The starting design was a 65-residue minibinder with three strands and a helix, and it had no convincing position on its target, a hydrolase from Bacillota. Every structure and binding change here was computed by a predictive model, and none was measured.

Target: MVTKRNFMTEKIRLIATDMDGTFLDASGQFDHQRLDDLLKKFKAKNLIFTIASGRSLLTLEKLFKDFTDRIAIIAENGSLIQYKNQVLFEQLMTPSQYLDLTAKILENPYNQGVELLLSGKKAAYILAESPQSYIDFMKGYYENIQLVENFEQLDDAIFKITTQFPAEYVHKGAAWLNERLPHIQAVTTGFESIDIILRGANKGFGLSHLCQVLKLKSEHVLAFGDNLNDFEMMDFADVAIAPENARVEIKELADEVIPHHQEQSVITYMEGMIKE

Starting binder: MAIFRFLFAGEEQLEQTIANFYQMLRDNGLDPDDFEITMLIGDPDQDVDFEKQDFKMLRVDPEPR

Modelled complex:
């Protein structure tokens, strides 16, 4: 008997998933053995697994250490695309751009601190004057944090800036930046955090470019996401799926809602797709 | 104001990559003339690695009026 899920997924050749709140469980982990078994079946069926995240490539490569040669990675909210360890696209800030953006963050009337991090190829950079609580918090999300006195002489390529504002001001802080800096996009990624990348690239663009390289079209694509930074990726995909914990806007976009991400519902869904 | 680097394995993808990128810019209300675009054309018979392969660089000029 053919299930509704089989009808929706018959042409799928590429599956993309967001990480936090989607593929990962509440501890930020996943079942490595289940993914290993799944990727062997994906190879046999010519299916490609793609992860898409706001996290840095350094962090994603550590988390997926044993899998990087078998998957695609869209990192830094679409500013970096890698397939089987080969970089396919990168969007970089010039020193002039990230220095100006840093100054704008510090003068933002809704900012009350110096909590910002520059995400680079070699390291993540935080001002040495930052509160220790911010440094410790960011170590949970970014690999290779380096404390610096300023950002003027970084020997690195910078993809993104992330910053934290007081919760009651974070949306206004992001809007203030977007109004003044036409070539960037500032996106809230949690109730206190703002990610700022150069405008243009997003997870959907990243997925579209990866598909172009692989000679695939949106009709071959299934995507999982839970938050507003997944909107373009899910809108691009032919089949869009949201976990129960997703934002209302994302569930409204989705073709199907699956159980809460704490249940590892994305892996379970993919296992159901590929059963003989 | 931004450096966009695209990797592709041959010239057949060039026109489509440019078209897709220009469409992305237009969808965001951006003017292609405000950006510097660099495309890296690799040898399709070699592993693609920014540090290991000699890439031919192509700067994409804005379309003529």
């Amino acid at each position: 008997m053919v299930t509704k899920r089989n009808f929706m997924t018959e042409k799928i050749r590429l599956i993309a998933t967001d990480m936090d709140g989607t593929f990962l469980d509440a501890s930020g982990q996943f079942d490595h053995q289940r993914l290993d078994d799944l990727l062997k079946k994906f190879k046999a069926k010519n299916l490609i697994f793609t992860i898409a995240s706001g996290r840095s490539l350094l962090t994603l490569e550590k988390l997926f250490k044993d899998f990087t040669d078998r998957i695609a990675i869209i990192a830094e909210n679409g500013s970096l695309i890698q397939y089987k360890n080969q970089v396919l696209f990168e969007q970089l800030m010039t020193p002039s751009q990230y220095l100006d953006l840093t100054a704008k963050i510090l003068e933002n009337p809704y900012n009350q601190g110096v909590e910002l991090l520059l995400s680079g190829k070699k390291a993540a950079y935080i001002l040495a004057e930052s509160p220790q609580s911010y440094i410790d918090f960011m170590k949970g999300y970014y690999e290779n944090i380096q404390l610096v006195e300023n950002f003027e002489q970084l020997d690195d390529a910078i993809f993104k800036i992330t910053t934290q504002f007081p919760a009651e001001y974070v949306h206004k802080g992001a809007a203030w930046l977007n109004e003044r800096l036409p070539h960037i996009q500032a996106v809230t990624t949690g109730f206190e955090s703002i990610d700022i990348i150069l405008r243009g690239a997003n997870k959907g663009f990243g997925l579209s470019h990866l598909c172009q390289v692989l000679k695939l079209k949106s009709e071959h694509v299934l995507a999982f996401g839970d938050n507003l930074n997944d909107f373009e990726m899910m809108d691009f995909a032919d089949v869009a799926i949201a976990p129960e914990n997703a934002r209302v806007e994302i569930k409204e976009l989705a073709d199907e809602v699956i159980p809460h991400h704490q249940e590892q519902s994305v892996i379970t869904y993919m296992e159901g797709m590929i059963k003989e | 104001m931004a450096i966009f680097r695209f990797l592709f394995a041959g010239e057949e993808q060039l026109e489509q990559t440019i078209a897709n990128f220009y469409q992305m810019l237009r969808d965001n209300g951006l003017d292609p003339d405000d950006f510097e675009i660099t495309m890296l054309i690799g040898d399709p018979d070699q592993d693609v690695d920014f540090e290991k392969q000699d890439f031919k660089m192509l700067r994409v000029d804005p379309e003529p009026r």

## Step 1: Positions 3 and 5

The binder's first strand took I to D at position 3 and R to Y at position 5, where neither old residue had dependable contacts. With these mutations, the binder was predicted to bind less tightly. It remained unplaced, so contacts could not explain why.

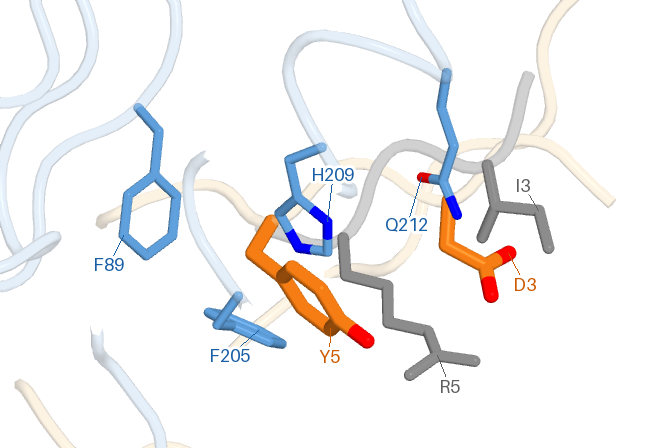
I to D at position 3 and R to Y at position 5, with the old binder laid onto the new pose, old side chains gray, new ones orange, and target F89, F205, H209 and Q212 blue. Dashes in these pictures mark polar contacts in a single prediction; the text counts only contacts that most of the models share.

## Step 2: Positions 1, 4 and 51

Next came M to F at position 1 and F to Y at position 4 in that strand, with E to D at position 51 in a loop. Predicted affinity stood about level with the baseline, still the starting design, and no reliable pose emerged.

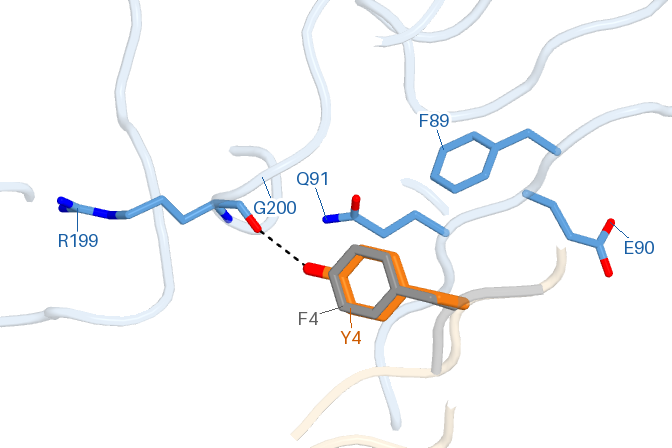
F to Y at position 4, with target F89, E90 and Q91.

## Step 3: Positions 1, 4 and 16

This step combined M to A at position 1, F to H at position 4 and, in the helix, Q to R at position 16. The variant was expected to be less able to bind. Removing hydrophobic surface may have hurt, though no pose supported that guess.

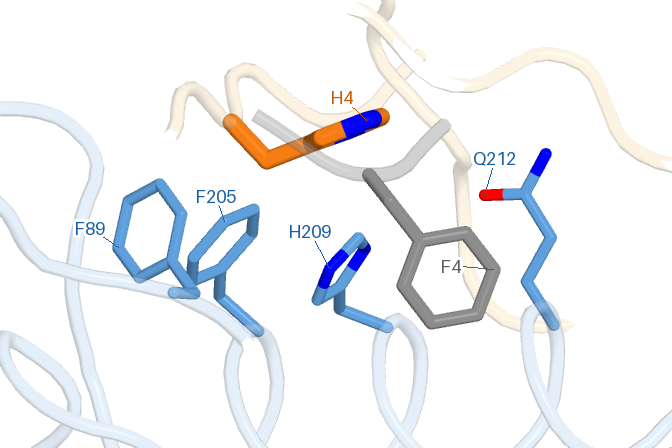
F to H at position 4, with the old binder laid onto the new pose beside target F89, F205 and H209.

## Step 4: Positions 2 and 7

The first strand received A to G at position 2 and L to F at position 7. As a result, computed affinity was neither appreciably gained nor lost. A more flexible backbone and an extra ring left the placement uncertain.

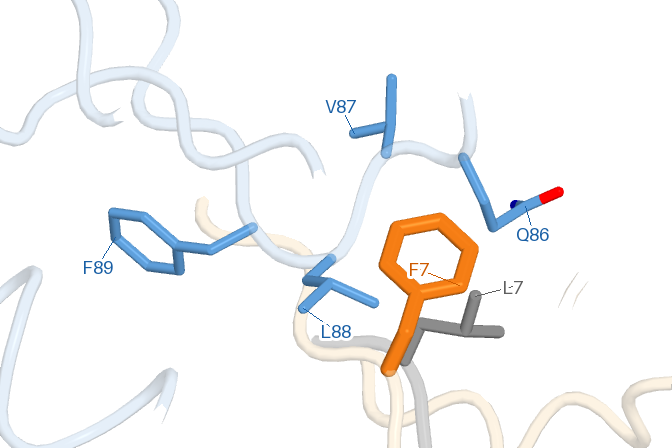
L to F at position 7, with target Q86, V87, L88 and F89.

## Step 5: Positions 3, 13 and 35

The mutations were I to L at position 3, Q to R at position 13 in the helix, and F to M at position 35 in the second strand. With these, the modelled binder appeared to bind less tightly. There was no trustworthy interface to suggest a cause.

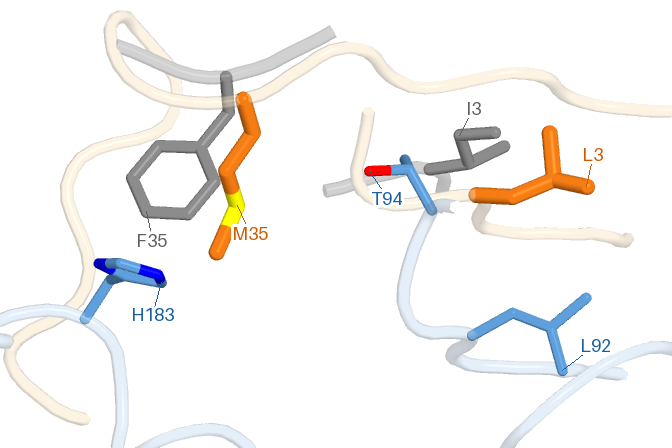
I to L at position 3 and F to M at position 35, with target L92, T94 and H183.

## Step 6: Positions 16 and 24

The helix took Q to L at position 16 and M to V at position 24. Predicted affinity fell below the baseline's. Beta-branched valine suits helices poorly, a possible cause that the uncertain pose could not confirm.

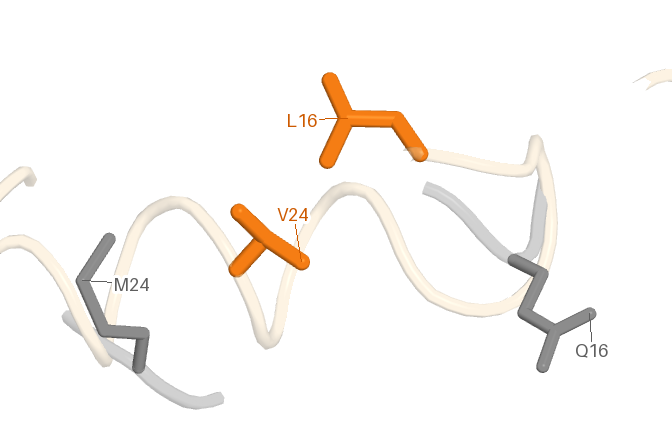
Q to L at position 16 and M to V at position 24, with the old binder laid onto the new pose and no target residue near enough to draw.

## Step 7: Positions 24 and 48

Here M to A at position 24 accompanied V to I at position 48, in a loop. The pair was predicted to leave the binder less able to bind. It again failed to settle, but both variants that shortened M24 had lost ground, hinting that its length mattered.

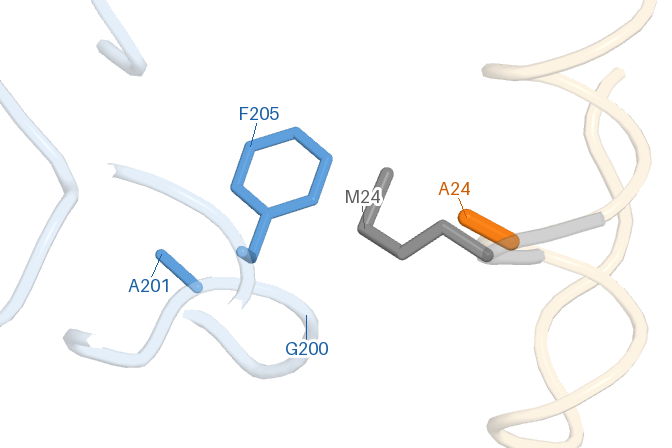
M to A at position 24, with target G200, A201 and F205.

## Step 8: Positions 35 and 49

This step paired F to L at position 35 with D to G at position 49, in a loop. Modelled affinity showed no real gain or loss. The pose stayed unresolved, and the starting design remained the baseline.

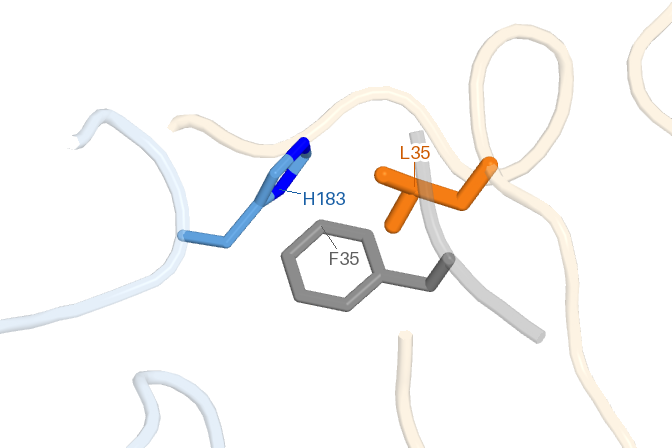
F to L at position 35, with the old binder laid onto the new pose beside target H183.

## Step 9: Positions 3, 7 and 34

I to K at position 3 and L to W at position 7 came with a loop mutation, D to H at position 34. With these, the binder was expected to hold the target less tightly. No contacts were reliable, although all three variants replacing I3 had now fared worse.

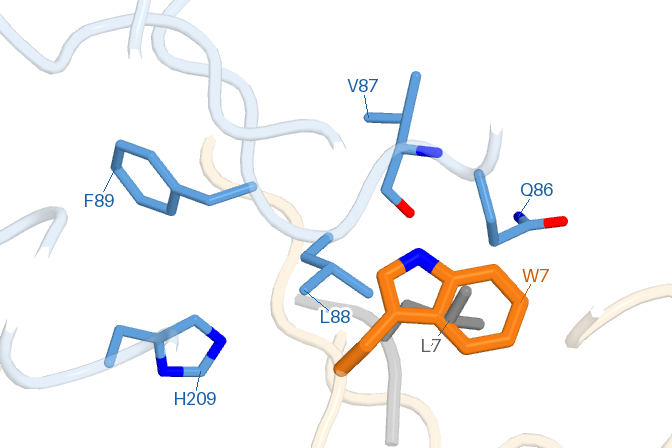
L to W at position 7, with target Q86, L88, F89 and H209.

## Step 10: Positions 48 and 51

Two loop mutations returned together, V to I at position 48 and E to D at position 51, at sites with no assignable contacts. Predicted affinity stood above the baseline's, and both were carried forward.

The binder now had a credible pose. Its I48 backbone hydrogen-bonded to target Q86, while D51 formed a salt bridge with target K121 despite lying near the like charge of target E90. The shorter acid may have suited that mixed patch. Each mutation had appeared earlier without a gain, so either they worked together or their earlier companions masked a benefit.

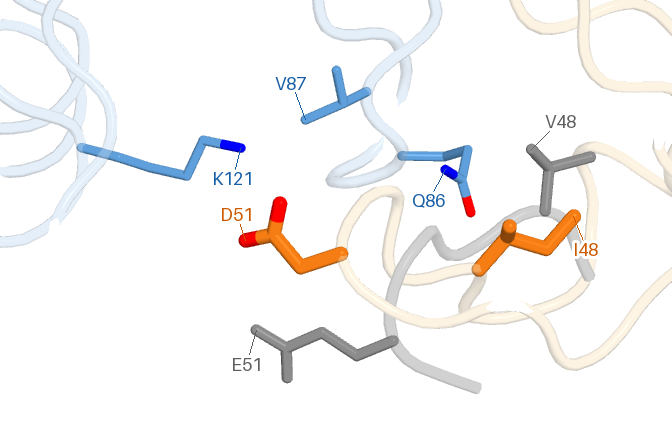
V to I at position 48 and E to D at position 51, with target Q86, V87 and K121.

## Step 11: Positions 1, 48 and 52

The mutations were M to F at position 1, I to V at position 48 and K to N at position 52. Binder M1 had rested on target H183 and made a backbone hydrogen bond to target T94. I48 had bonded to target Q86, and K52 had no consistent partner.

The variant was predicted to be less able to bind, and its pose became uncertain. Reversing the mutation at position 48 was a plausible cause, but it was not isolated.

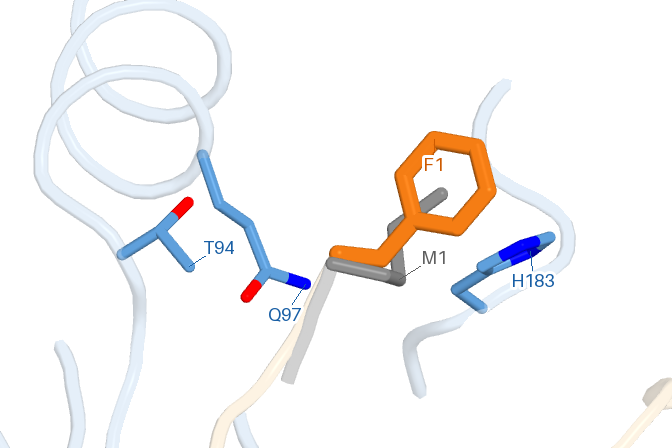
M to F at position 1, with target T94, Q97 and H183.

## Step 12: Positions 3, 30 and 51

This step made I to Y at position 3, L to F at position 30 and D to R at position 51. Binder I3 had paired backbones with target L92 and leaned on T94. The binder's loop residue L30 had touched target H183 and R199, and D51 had bridged to target K121.

As a result, a great deal of predicted affinity was lost, and the defined pose went with it. Arginine could have repelled target K121, and the larger rings could have crowded their sites.

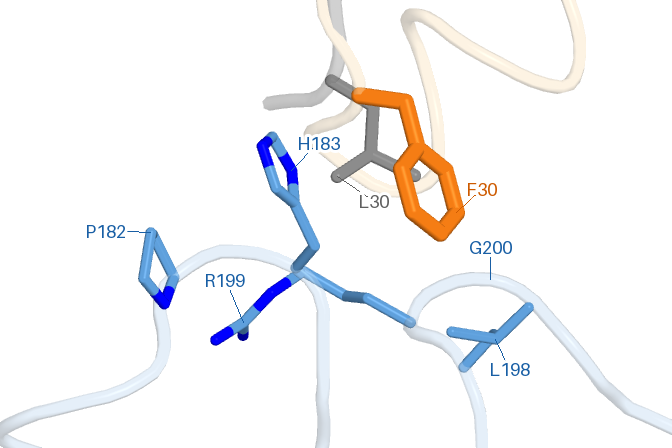
L to F at position 30, with the variant laid onto the earlier pose beside target P182, H183 and R199.

## Step 13: Positions 1, 60 and 62

M to F at position 1 came with V to I at position 60 and P to L at position 62. Binder M1 had touched target T94 and H183, while the other two, in the third strand, had no lasting target contact. With these mutations, the binder was predicted to bind far more tightly, and it became the baseline.

F1 paired backbones with target T94 and packed against target Q97, H183 and L198. Elsewhere, binder F6 met target F205, the L7 backbone bonded to target H209, and Q13 reached target Q212. Binder R5 no longer sat near the like charge of target K121, while L7 and F21 lost their packing against target Q86 and F205, respectively.

The ring probably anchored the strand's end. I60 and L62 made no lasting target contact, but removing proline may have steadied their strand. Since F1 had also appeared in steps 2 and 11 without a gain, it could not take sole credit.

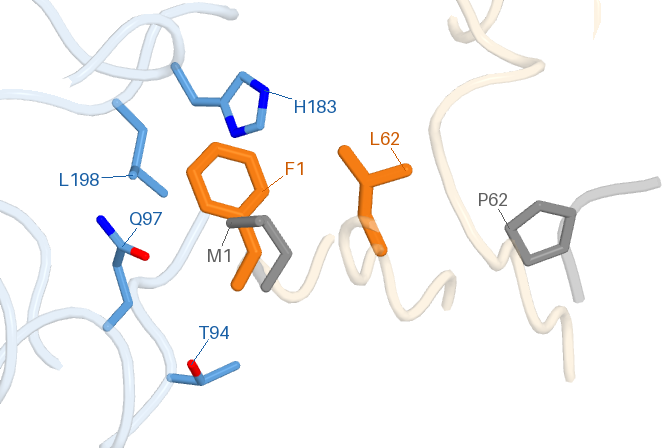
M to F at position 1 and P to L at position 62, with target T94, Q97, H183 and L198.

## Step 14: Positions 1, 7 and 35

Next were F to Y at position 1, L to T at position 7 and F to W at position 35. Binder F1 and F35 had shared target H183, while L7 had engaged target L88 and H209. Computed affinity stood roughly level with the baseline, which was kept.

Those contacts survived. Y1 added hydrogen bonds to the target backbone at H183 and R199, and T7 added one at target V87. Binder Q46 gained a bond to target N85 as I48 lost its bond to target Q86. The new bonds may merely have repaid the cost of displacing water.

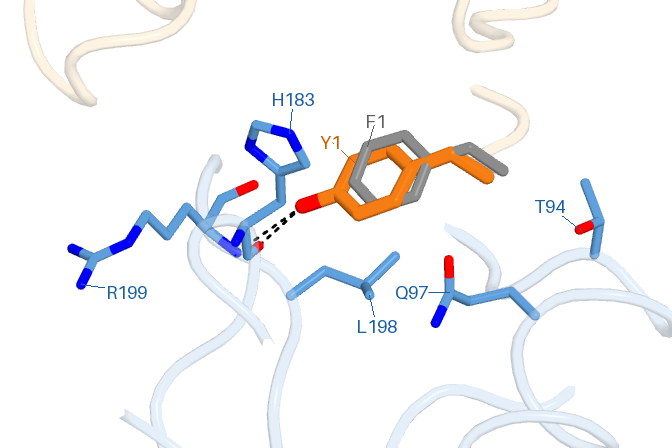
F to Y at position 1, with target T94, H183 and R199.

## Step 15: Positions 55, 56 and 64

The binder took F to Y at position 55, K to Q at position 56 and P to L at position 64. F55 had lain against target V213 and P64 against target H183, while K56 had no regular partner. The variant was expected to be about as able to bind, and was not kept.

Y55 and L64 retained the same partners, suggesting tolerant sites, and Q56 found none. Binder Q46 lost contact with target V87, I48 lost its bond to target Q86, and R5 again approached target K121, all at little apparent net cost.

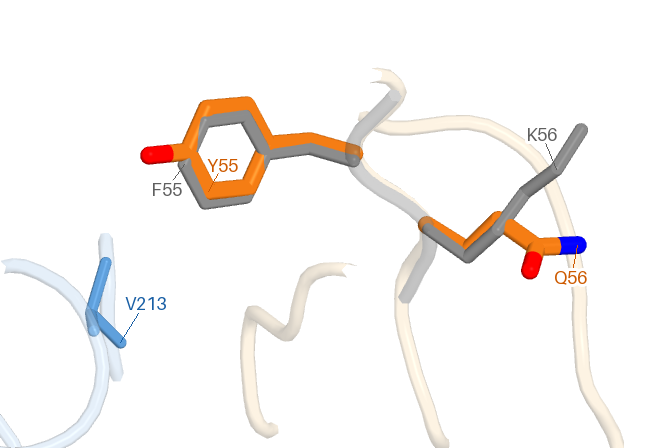
F to Y at position 55 and K to Q at position 56, with target V213.

## Step 16: Positions 13 and 20

The helix received Q to E at position 13 and N to R at position 20, where both old residues had hydrogen-bonded to target Q212. Predicted affinity was essentially neither gained nor lost, and the baseline stayed.

E13 gave up its hydrogen bonds to target Q212 but formed a salt bridge with target K215. R20 bonded to target S208, H209 and Q212, while binder Q16 lost its packing there. Ordering and desolvating charged side chains may have offset the added contacts.

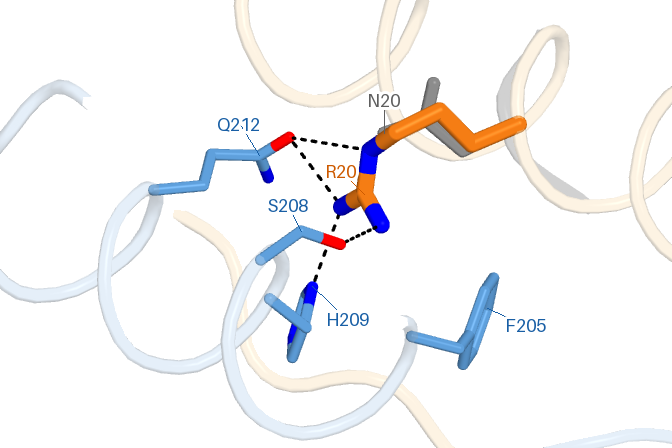
N to R at position 20, with target F205, S208, H209 and Q212.

## What the predictions favor

The best design came from step 13, carrying F1, I48, D51, I60 and L62. It had a confidently modelled interface and far better predicted binding than the start.

Final binder: FAIFRFLFAGEEQLEQTIANFYQMLRDNGLDPDDFEITMLIGDPDQDIDFDKQDFKMLRIDLEPR

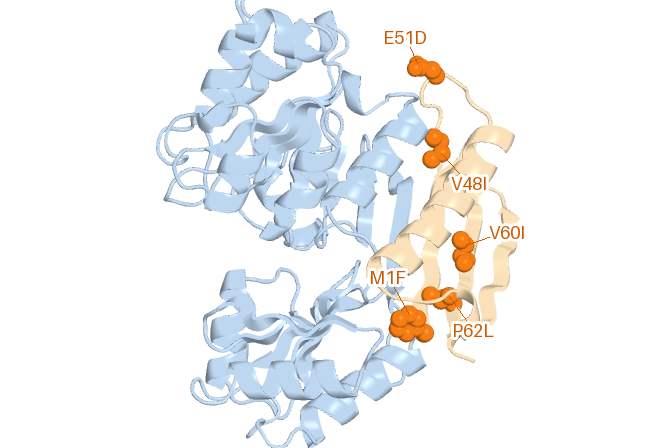
The final complex, with the target pale blue, the binder pale orange, and side chains that differ from the start as orange spheres.

The predictions favor a binder strand whose positions 1, 3, 5 and 7 pair backbones with target T94, L92, E90 and L88. They suggest an aromatic ring at position 1, isoleucine at 3, arginine at 5 to meet target E90, and phenylalanines at 4 and 6 against target F89. Position 7 accepts leucine or threonine.

Around that strand, they favor methionine at 24 against target G200 and F205, hydrophobic residues at 30 and 35 beside target H183, and polar helix residues facing target Q212. Rings at binder positions 50 and 55 cover target Y83, L88 and V213. Binder I48 and D51 seem worth keeping together, although D51 was not among the final contacts.

They argue against replacing I3, shortening M24, enlarging L30 or making position 51 positive, though each warning rests on mutations made in combination. Extra polar contacts on the established interface brought no clear predicted gain.